# Fitting a nanobody to a strand edge on UPF0235 protein GON01_06030

The target is UPF0235 protein GON01_06030 from *Sphingomonas*, a member of a family named as uncharacterized. The binder is a nanobody, a single antibody domain that makes most of its contacts through three loops, CDR1, CDR2 and CDR3. All the structures and binding effects below are computed; none has been measured.

Target sequence: MPAEPWSENADGLTLTVRVTPKASRTAIAGIVPLPDGRTALSIRLAAPPVEGAANAELAACLSKTLGIPKSAITLASGQTARVKTLRISGAFEALADQLRTTLER

Starting nanobody sequence: QVQLQESGGGLVAAGGSLRLSCAASGNTSNILLMGWYRQAPGKERELVASIMDDGDTGYADSVKGRFTISRDNAKNTVYLAMASLKPEDTAVYYCAAVLLDRIRYGYNPEDLIDYWGQGTQVTVSS

Predicted starting complex, target first:
Amino acid sequence: MPAEPWSENADGLTLTVRVTPKASRTAIAGIVPLPDGRTALSIRLAAPPVEGAANAELAACLSKTLGIPKSAITLASGQTARVKTLRISGAFEALADQLRTTLER
Amino acid sequence: QVQLQESGGGLVAAGGSLRLSCAASGNTSNILLMGWYRQAPGKERELVASIMDDGDTGYADSVKGRFTISRDNAKNTVYLAMASLKPEDTAVYYCAAVLLDRIRYGYNPEDLIDYWGQGTQVTVSS
């Protein structure tokens, strides 16, 4: 089972994230295991722990990281949870390669 | 380099309690997550509890309500308080650490772990 918290879907990429609000700065922190057997991309958000603010900062972070418009990023589940599932439209291999490059730095 | 040292394992009767400790030493400033895995004989190692650098915790369903992970203010020692222990909890318990901004390319979630402790045996008798 791959350790990567993303997989291909019909329109691009599905991404599992674990968010930490109220951080000093927004940053992708790494990949972490979840106790249910999944993995998640750990993302710190410089936003208060209010649903709209955190979700907006998450979309902005991923838009900048992937070089895609915010409209390509859809919250599929976890609107009020720290573990969220996103759908990201685009070419899967390009999106996955960009995520891998970001994490290797 | 990070070194992880577990303590607190032992033999306990069913229904009893134990508290495991994991002291981290060395270059610990970049630890993103610490967690407790366990491995029972003939089984794969499983993550039972985790704590992120911001204090957020997670638990496997099998231990929710019975186990509590915590960290002291020094951030270099994590604890696993285990209550209402069952024979099924018998295993070697391993402390694990994941570093910030590190990727371990791998095929299993355990391949993400940067450092492992040596393990401590917990045996729960009926």
């Amino acid at each position: 089972m791959p350790a990567e918290p993303w997989s291909e879907n019909a329109d691009g990429l599905t991404l599992t994230v674990r968010v930490t609000p109220k951080a000093s700065r927004t940053a992708i922190a790494g990949i972490v295991p979840l106790p249910d057997g999944r993995t998640a991309l750990s993302i710190r958000l410089a936003a208060p722990p209010v649903e709209g603010a955190a979700n907006a900062e998450l979309a902005a972070c991923l838009s900048k990281t992937l070089g895609i418009p915010k409209s390509a990023i859809t919250l599929a589940s976890g609107q009020t949870a720290r573990v969220k599932t996103l759908r990201i439209s685009g070419a899967f291999e390009a999106l996955a390669d960009q995520l891998r490059t970001t994490l290797e730095r | 380099q990070v070194q992880l040292q577990e303590s607190g394992g032992g033999l306990v009767a069913a229904g009893g309690s134990l508290r495991l400790s994991c002291a981290a030493s060395g270059n610990t400033s970049n630890i993103l997550l610490m967690g407790w895995y366990r491995q029972a004989p003939g089984k794969e190692r499983e993550l039972v509890a985790s704590i992120m650098d911001d204090g957020d915790t997670g638990y496997a369903d099998s231990v929710k309500g019975r186990f509590t992970i915590s960290r002291d203010n020094a951030k270099n020692t994590v604890y696993l308080a285990m209550a209402s222990l069952k024979p099924e909890d018998t295993a070697v318990y391993y402390c694990a650490a994941v570093l910030l901004d590190r990727i371990r390319y791998g095929y299993n979630p355990e391949d993400l772990i940067d450092y492992w402790g040596q393990g401590t045996q917990v045996t729960v008798s009926s």

Both chains are numbered sequentially as shown, so nanobody numbers differ from standard antibody schemes.

The site centers on the target strand from A27 to L34, which is largely nonpolar. Around it lie positively charged R18, R44 and R82, the chain start from M1 to E4, and L103 and E104 in a helix near the chain end. In the starting model, binder L32, L33 and M52 cover the nonpolar strand, and L47 in the framework rests on target P33, L34 and P35. Binder D53 and D56 form salt bridges with target R44 and R18. CDR3 adds backbone hydrogen bonds to target A29, A3 and M1, while its L112 fills in against A3, I31, V32 and T39.

## L100W

What happens when L100, in CDR3, becomes a much larger aromatic residue? Predicted binding is unchanged, and the parent stays as it was. L100 lies against target R44; W100 keeps that contact and also reaches A29. The extra contact brings no predicted gain, perhaps because the ring's added size is not needed here.

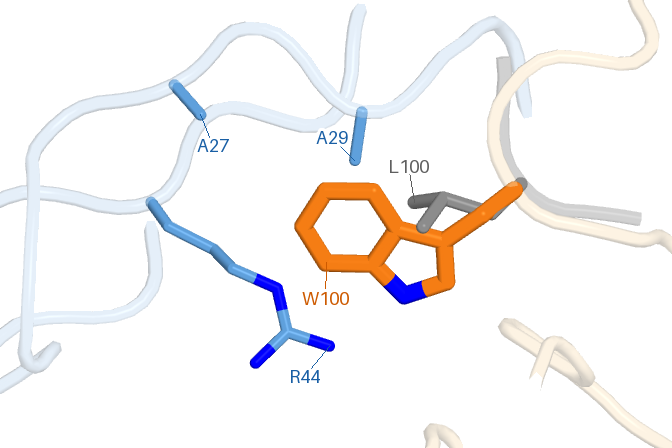
Close-up of L100W with target A27, A29 and R44; the old side chain is gray, the new one orange and the target's residues blue. These views use one predicted model apiece and draw its polar contacts as dashes; the description keeps to bonds found in a majority of the models.

## G106K/L112F

Can CDR3 take a lysine at G106 together with a phenylalanine at L112? Predicted binding is unchanged by the pair, so neither mutation is kept. The backbone hydrogen bond from G106 to target A3 disappears, and K106 finds no lasting partner. F112 still covers A3, I31 and T39 but loses V32, while binder P109 loses T39. The contacts do not explain why these losses go unpunished.

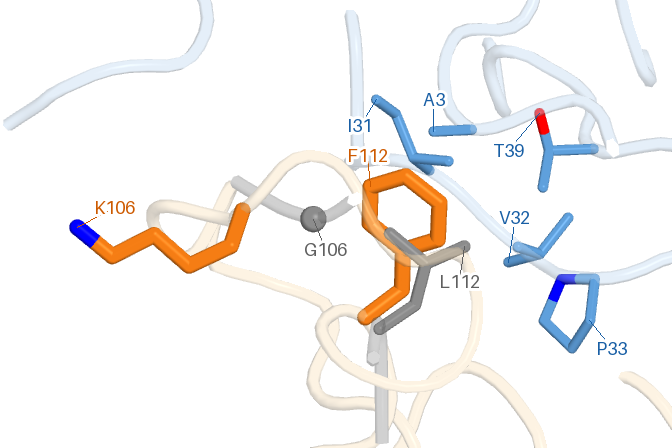
Close-up of G106K/L112F with target A3, I31, V32, P33 and T39.

## D101Y

What if D101, a charged CDR3 residue, becomes tyrosine? Predicted binding is improved, and Y101 joins the parent. D101 offers a backbone hydrogen bond to target A29. Y101 keeps that bond and lays its side chain against A29 as well. A likely reason is that an aromatic ring suits this small, nonpolar surface better than a charged group does.

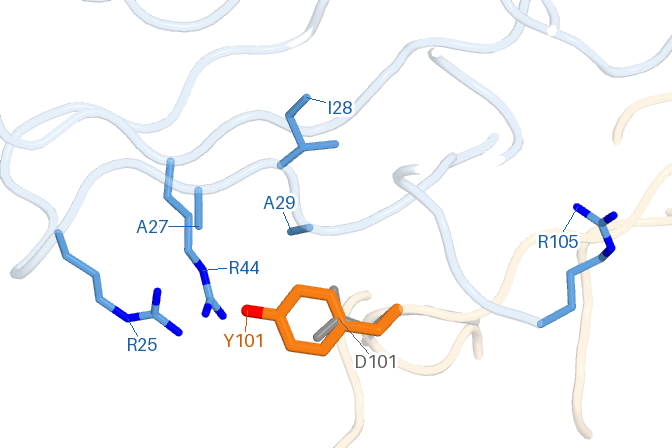
Close-up of D101Y with target R25, A27, I28, A29, R44 and R105.

## S50K

How does CDR2 respond when the small S50 becomes a long, positively charged lysine? Predicted binding is strongly reduced, and the parent keeps S50. The serine makes only light contact with target P35. With K50, the model no longer places the binder reliably, so there are no new contacts to interpret. The much larger side chain probably does not fit where serine does.

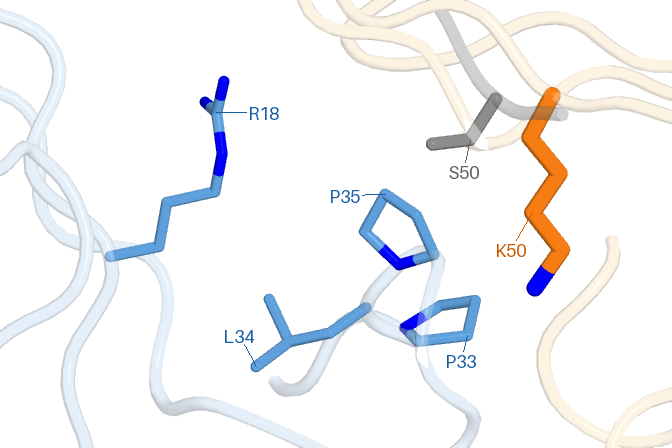
Close-up of S50K with target R18, P33, L34 and P35.

## G58H

Does G58, at the far end of CDR2, have room for a histidine? Predicted binding is reduced, and the mutation is dropped. G58 only brushes target P35, whereas H58 rests on both R18 and P35. The variant therefore gains visible contact yet fares worse, and the contacts alone do not say why.

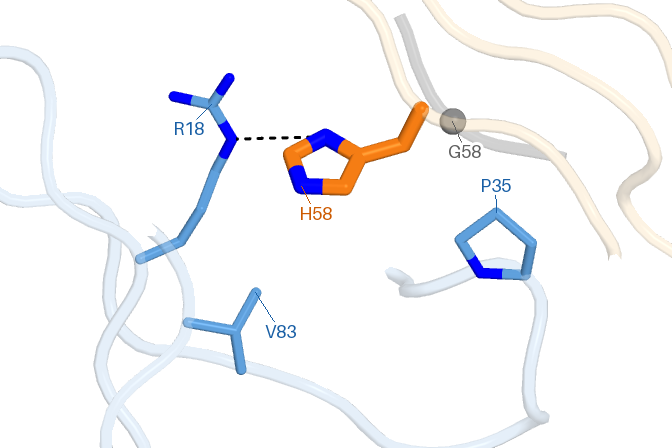
Close-up of G58H with target R18, P35 and V83.

## M52K

M52 sits in CDR2 between target R18 and V32: what does a lysine do there? Predicted binding is strongly reduced, and M52 stays. The methionine covers both target residues with a flexible nonpolar chain. K52 leaves the model without a trustworthy placement. Putting a second positive charge close to R18 is a plausible cause, since like charges repel.

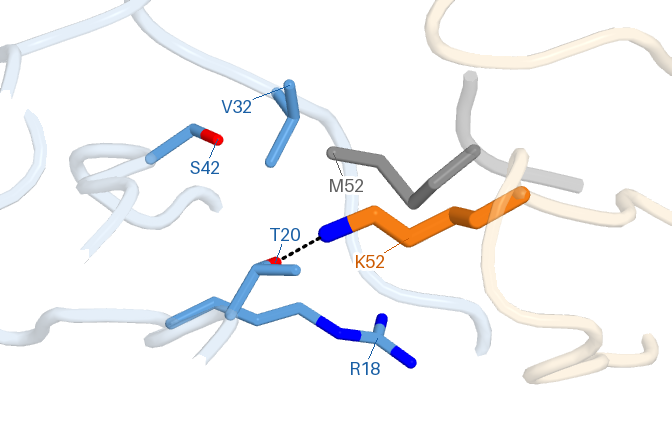
Close-up of M52K with target R18, T20, V32 and S42.

## L32F

Would a phenylalanine serve as well as L32 in CDR1? Predicted binding is strongly reduced, so the parent is not changed. L32 nestles against target A29 and V32. F32 is also nonpolar, but the model cannot settle on a pose for it. The larger ring probably does not fit the space that leucine fills.

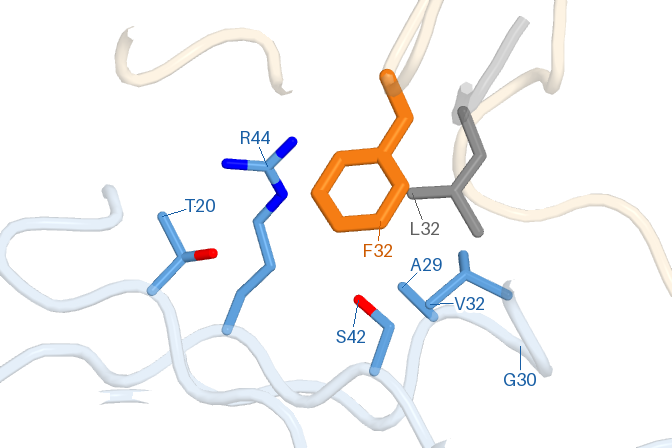
Close-up of L32F with target T20, A29, G30, V32, S42 and R44.

## T57S

What does losing a single methyl group do at T57 in CDR2? Predicted binding is reduced, and threonine remains. T57 has no lasting contact with the target, while S57 lightly touches P35. Elsewhere, binder Y101 even picks up a hydrogen bond to target R44. None of this accounts for the loss.

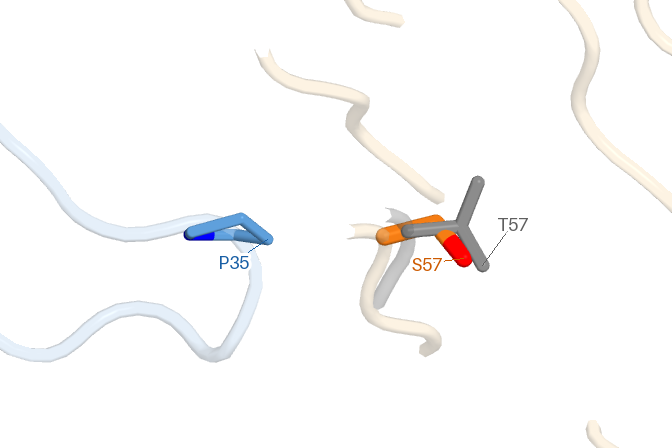
Close-up of T57S with target P35, the old binder laid onto the new pose.

## L112W

Can L112, near the end of CDR3, be swapped for tryptophan? Predicted binding is reduced, and leucine is retained. L112 touches a broad patch of the target: A3, I31, V32, P33 and T39. W112 holds on to A3 and I31 and adds E4, but gives up the other three. Tryptophan is probably too large to settle into the same patch.

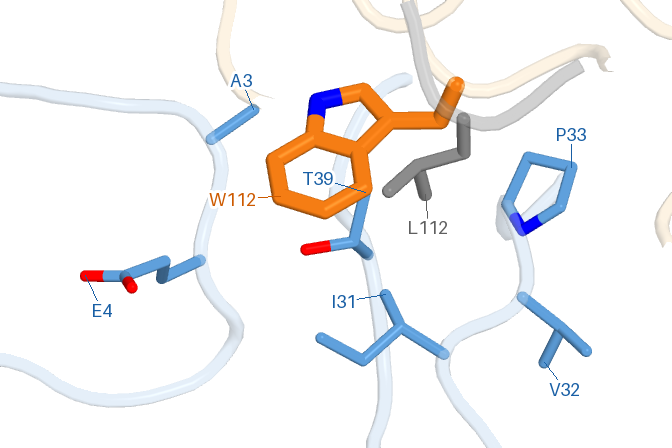
Close-up of L112W with target A3, E4, I31, V32, P33 and T39.

## Y107M

Does the aromatic ring of Y107 in CDR3 matter, or will a methionine do? Predicted binding is unchanged, and the parent keeps its tyrosine. Y107 makes light contact with target M1 and P2; M107 does the same and also grazes A3. Binder L100 now rests on A29. With such loose side-chain contact on both sides of the swap, a flexible nonpolar chain seems an adequate substitute for the ring.

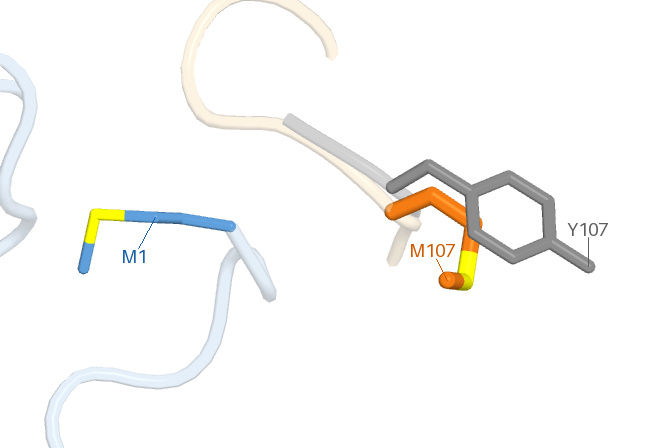
Close-up of Y107M with target M1.

## L32T

What if L32 in CDR1 becomes the shorter, more polar threonine? Predicted binding is strongly reduced, and L32 is retained. The leucine's contacts with target A29 and V32 cannot be compared with new ones, because the model gives T32 no dependable pose. Threonine probably offers too little nonpolar surface to cover this part of the strand.

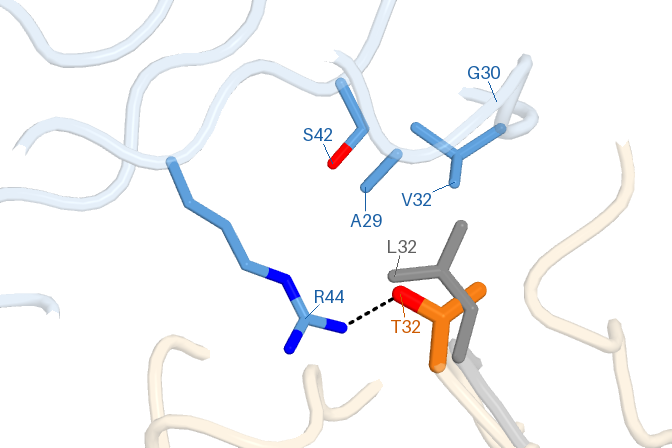
Close-up of L32T with target A29, G30, V32, S42 and R44.

## P109S

How much does P109 in CDR3 contribute compared with a small polar serine? Predicted binding is reduced, and the proline stays. P109 rests firmly on target T39, while S109 only skims M1, A3 and T39. Binder I103 gains contact with target E104, but binder Y105 loses E4. The smaller, more polar side chain probably covers the surface less well.

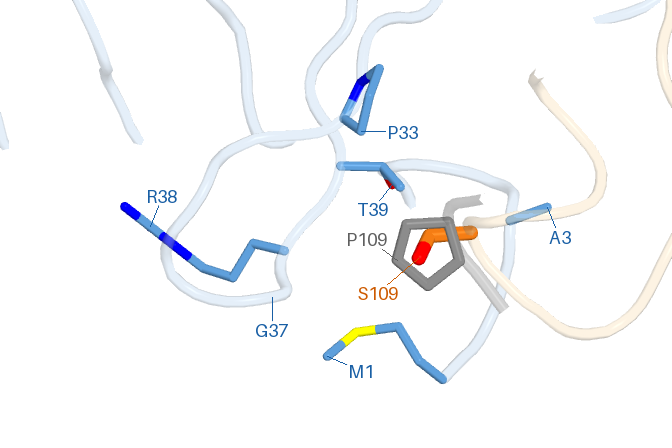
Close-up of P109S with target M1, A3, P33, G37, R38 and T39.

## L100A/R102A

Can two CDR3 side chains, L100 and R102, be trimmed to alanine at once? Predicted binding is unchanged, and the parent keeps both originals. L100 touches target A29 and R44 only lightly, and A100 keeps just the A29 contact. R102 has no lasting contact; A102 grazes target L103. Other contacts shift: binder Y107 gains E4, while Y105 loses it, G106 loses its backbone bond to A3, and P109 loses T39. Neither trimmed side chain appears to carry much of the interface, at least when both change together.

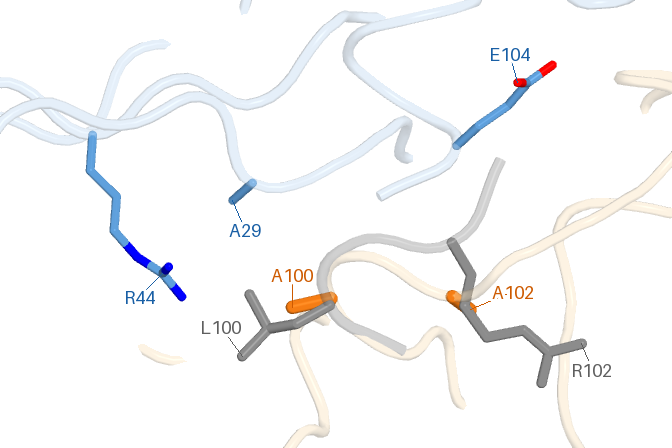
Close-up of L100A/R102A with target A29, R44 and E104.

## Y59E

What does a negative charge do in place of Y59, just after CDR2's tip? Predicted binding is improved, and E59 enters the parent. Both side chains touch target P35 only lightly, and the one recorded gain is elsewhere, where binder L100 now rests on A29. The contacts barely explain the result. A negative charge may suit the general neighborhood of positively charged R18, but no direct pairing is seen.

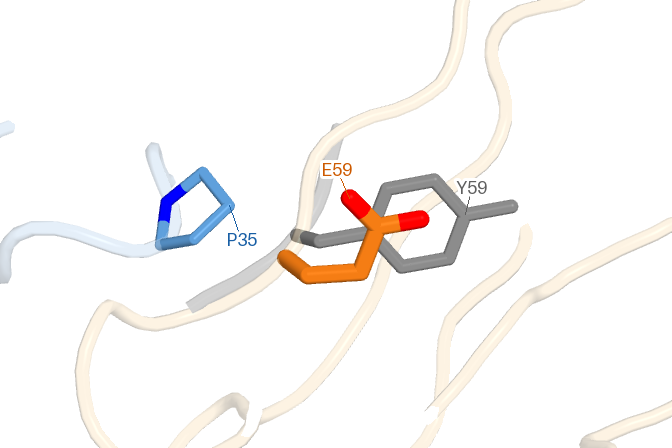
Close-up of Y59E with target P35.

## S50V

Does S50 in CDR2 do better as valine, which is nonpolar and only modestly larger? Predicted binding is reduced, and serine remains. V50 makes fuller contact with target P35, and binder L33 gains P33. Against that, binder Y101 loses its hydrogen bond to R25, and I103 loses G30 and I31. The added bulk probably shifts the binder enough to cost contacts in CDR3.

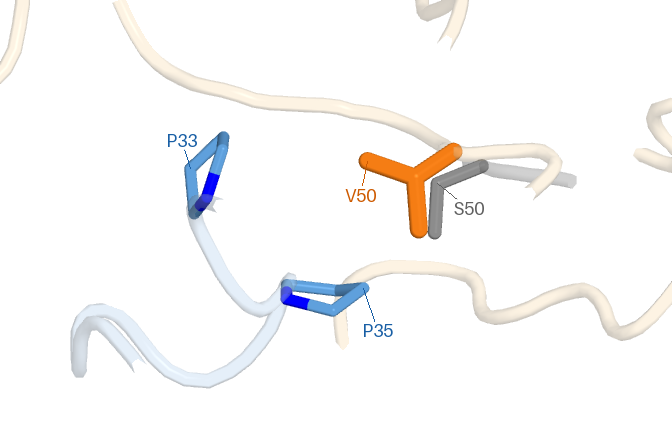
Close-up of S50V with target P33 and P35.

## D54G

What is left if D54 in CDR2 loses its side chain altogether? Predicted binding is strongly reduced, and D54 stays in the parent. The aspartate forms salt bridges with target R18 and R82 and both hydrogen-bonds to and rests on T20. G54 merely grazes T20. Binder D56 also loses its packing against R18, and I103 loses G30. Removing a negative charge that faces two arginines is the likely cause.

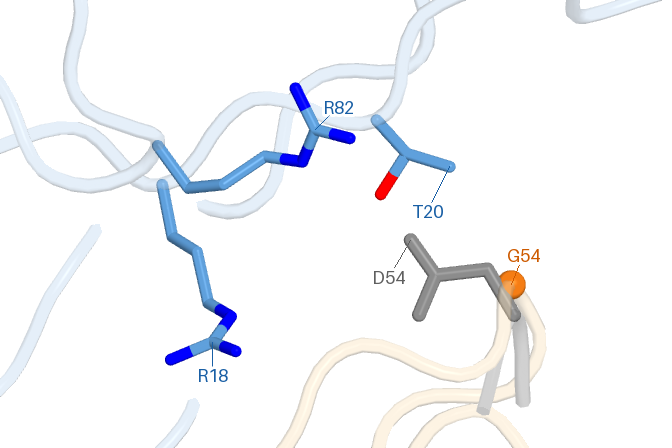
Close-up of D54G with target R18, T20 and R82.

## L33W/L100M

How do a tryptophan at L33 in CDR1 and a methionine at L100 in CDR3 work together? Predicted binding is improved, and both mutations are carried forward. L33 covers target V32; W33 covers V32 and P33, and its side chain hydrogen-bonds to the backbone of P33. M100 touches A29 and R44 lightly, where L100 rested on A29. Binder L32 gains S42, but D54 loses its hydrogen bond to T20. The larger, partly polar ring of W33 is a plausible source of the gain, though the pair was not separated.

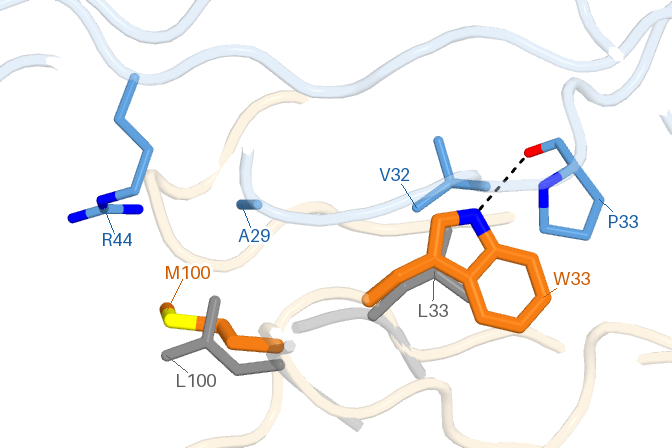
Close-up of L33W/L100M with target A29, V32, P33 and R44.

## M52Y

Could M52 in CDR2 be replaced by tyrosine, which is aromatic and can hydrogen-bond? Predicted binding is reduced, and methionine remains. Y52 still covers target R18 and V32, and its side chain gains a hydrogen bond to the backbone of P33. But W33 loses its own bond to that backbone, and binder L47 loses P33 and L34. The bulkier ring probably displaces its neighbors, so one new bond replaces several established contacts.

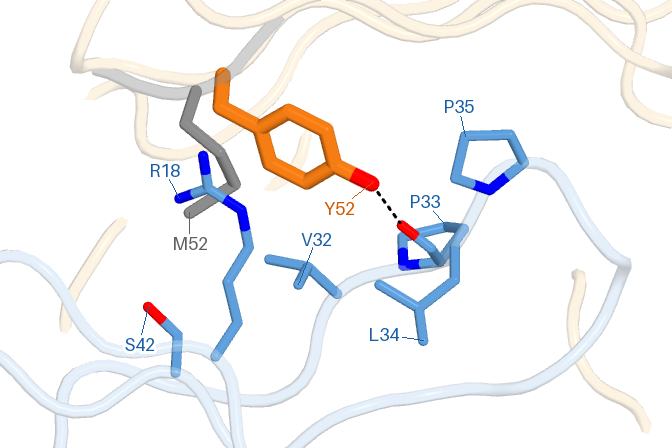
Close-up of M52Y with target R18, V32, P33, L34, P35 and S42.

## I103P

What does a proline do in place of I103 in CDR3? Predicted binding is improved, and P103 becomes part of the parent. I103 rests on target G30, I31 and L103, whereas P103 rests on E104 instead. The count of neighbors falls while the prediction rises, so these contacts do not explain the gain.

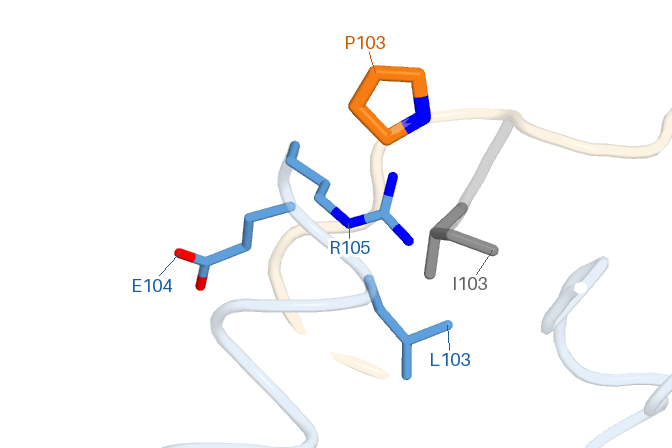
Close-up of I103P with target L103, E104 and R105, the old binder laid onto the new pose.

## The resulting design

The best design carries L33W, Y59E, L100M, D101Y and I103P. Its predicted binding is greatly improved over the start, and its modelled interface is confident.

Final nanobody sequence: QVQLQESGGGLVAAGGSLRLSCAASGNTSNILWMGWYRQAPGKERELVASIMDDGDTGEADSVKGRFTISRDNAKNTVYLAMASLKPEDTAVYYCAAVLMYRPRYGYNPEDLIDYWGQGTQVTVSS

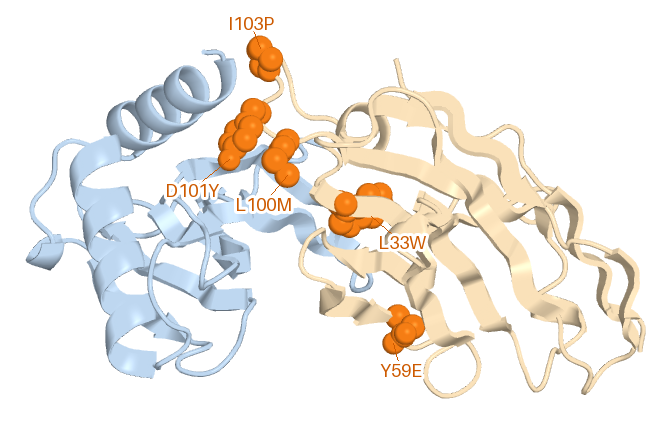
The whole final complex, with the target pale blue, the binder pale orange and the side chains that differ from the start shown as orange spheres.

## What this target wants from a binder

The predictions favor a snug nonpolar center ringed by negative charge. At the center, position 32 favors leucine: both a larger ring and a shorter, polar side chain are predicted to be highly damaging. Position 52 favors methionine, with lysine much worse and tyrosine also worse. Position 33 appears to welcome tryptophan against target V32 and P33, although that evidence comes from a paired change.

Around the center, target R18, R44 and R82 call for acidic partners. Binder D54 has the strongest support, since its loss is so costly in the model. D53 and D56 form salt bridges in the final design but were never varied. Glutamate at 59 is also favored, for reasons the contacts leave open.

The part of CDR2 near target P35 calls for restraint. Position 50 favors small serine over valine or lysine, and position 58 favors glycine over histidine. Even the slight trim from threonine to serine at 57 is predicted to hurt.

In CDR3, tyrosine at 101 is favored over aspartate beside target A29, and proline at 109 over serine beside T39. Proline at 103 is preferred to isoleucine, without a clear explanation. Position 112 favors leucine over tryptophan, while phenylalanine there, tested only alongside G106K, made no difference. Position 100 looks forgiving: tryptophan changed nothing, nor did alanine when paired with R102A. Position 107 accepts methionine in place of tyrosine.

What to avoid, then, is lysine at 50 or 52, extra bulk where the fit is already close, and the loss of the aspartate at 54. A further caution is that new contacts alone are a poor guide: H58, V50 and Y52 all gained some, and all were predicted to bind less well.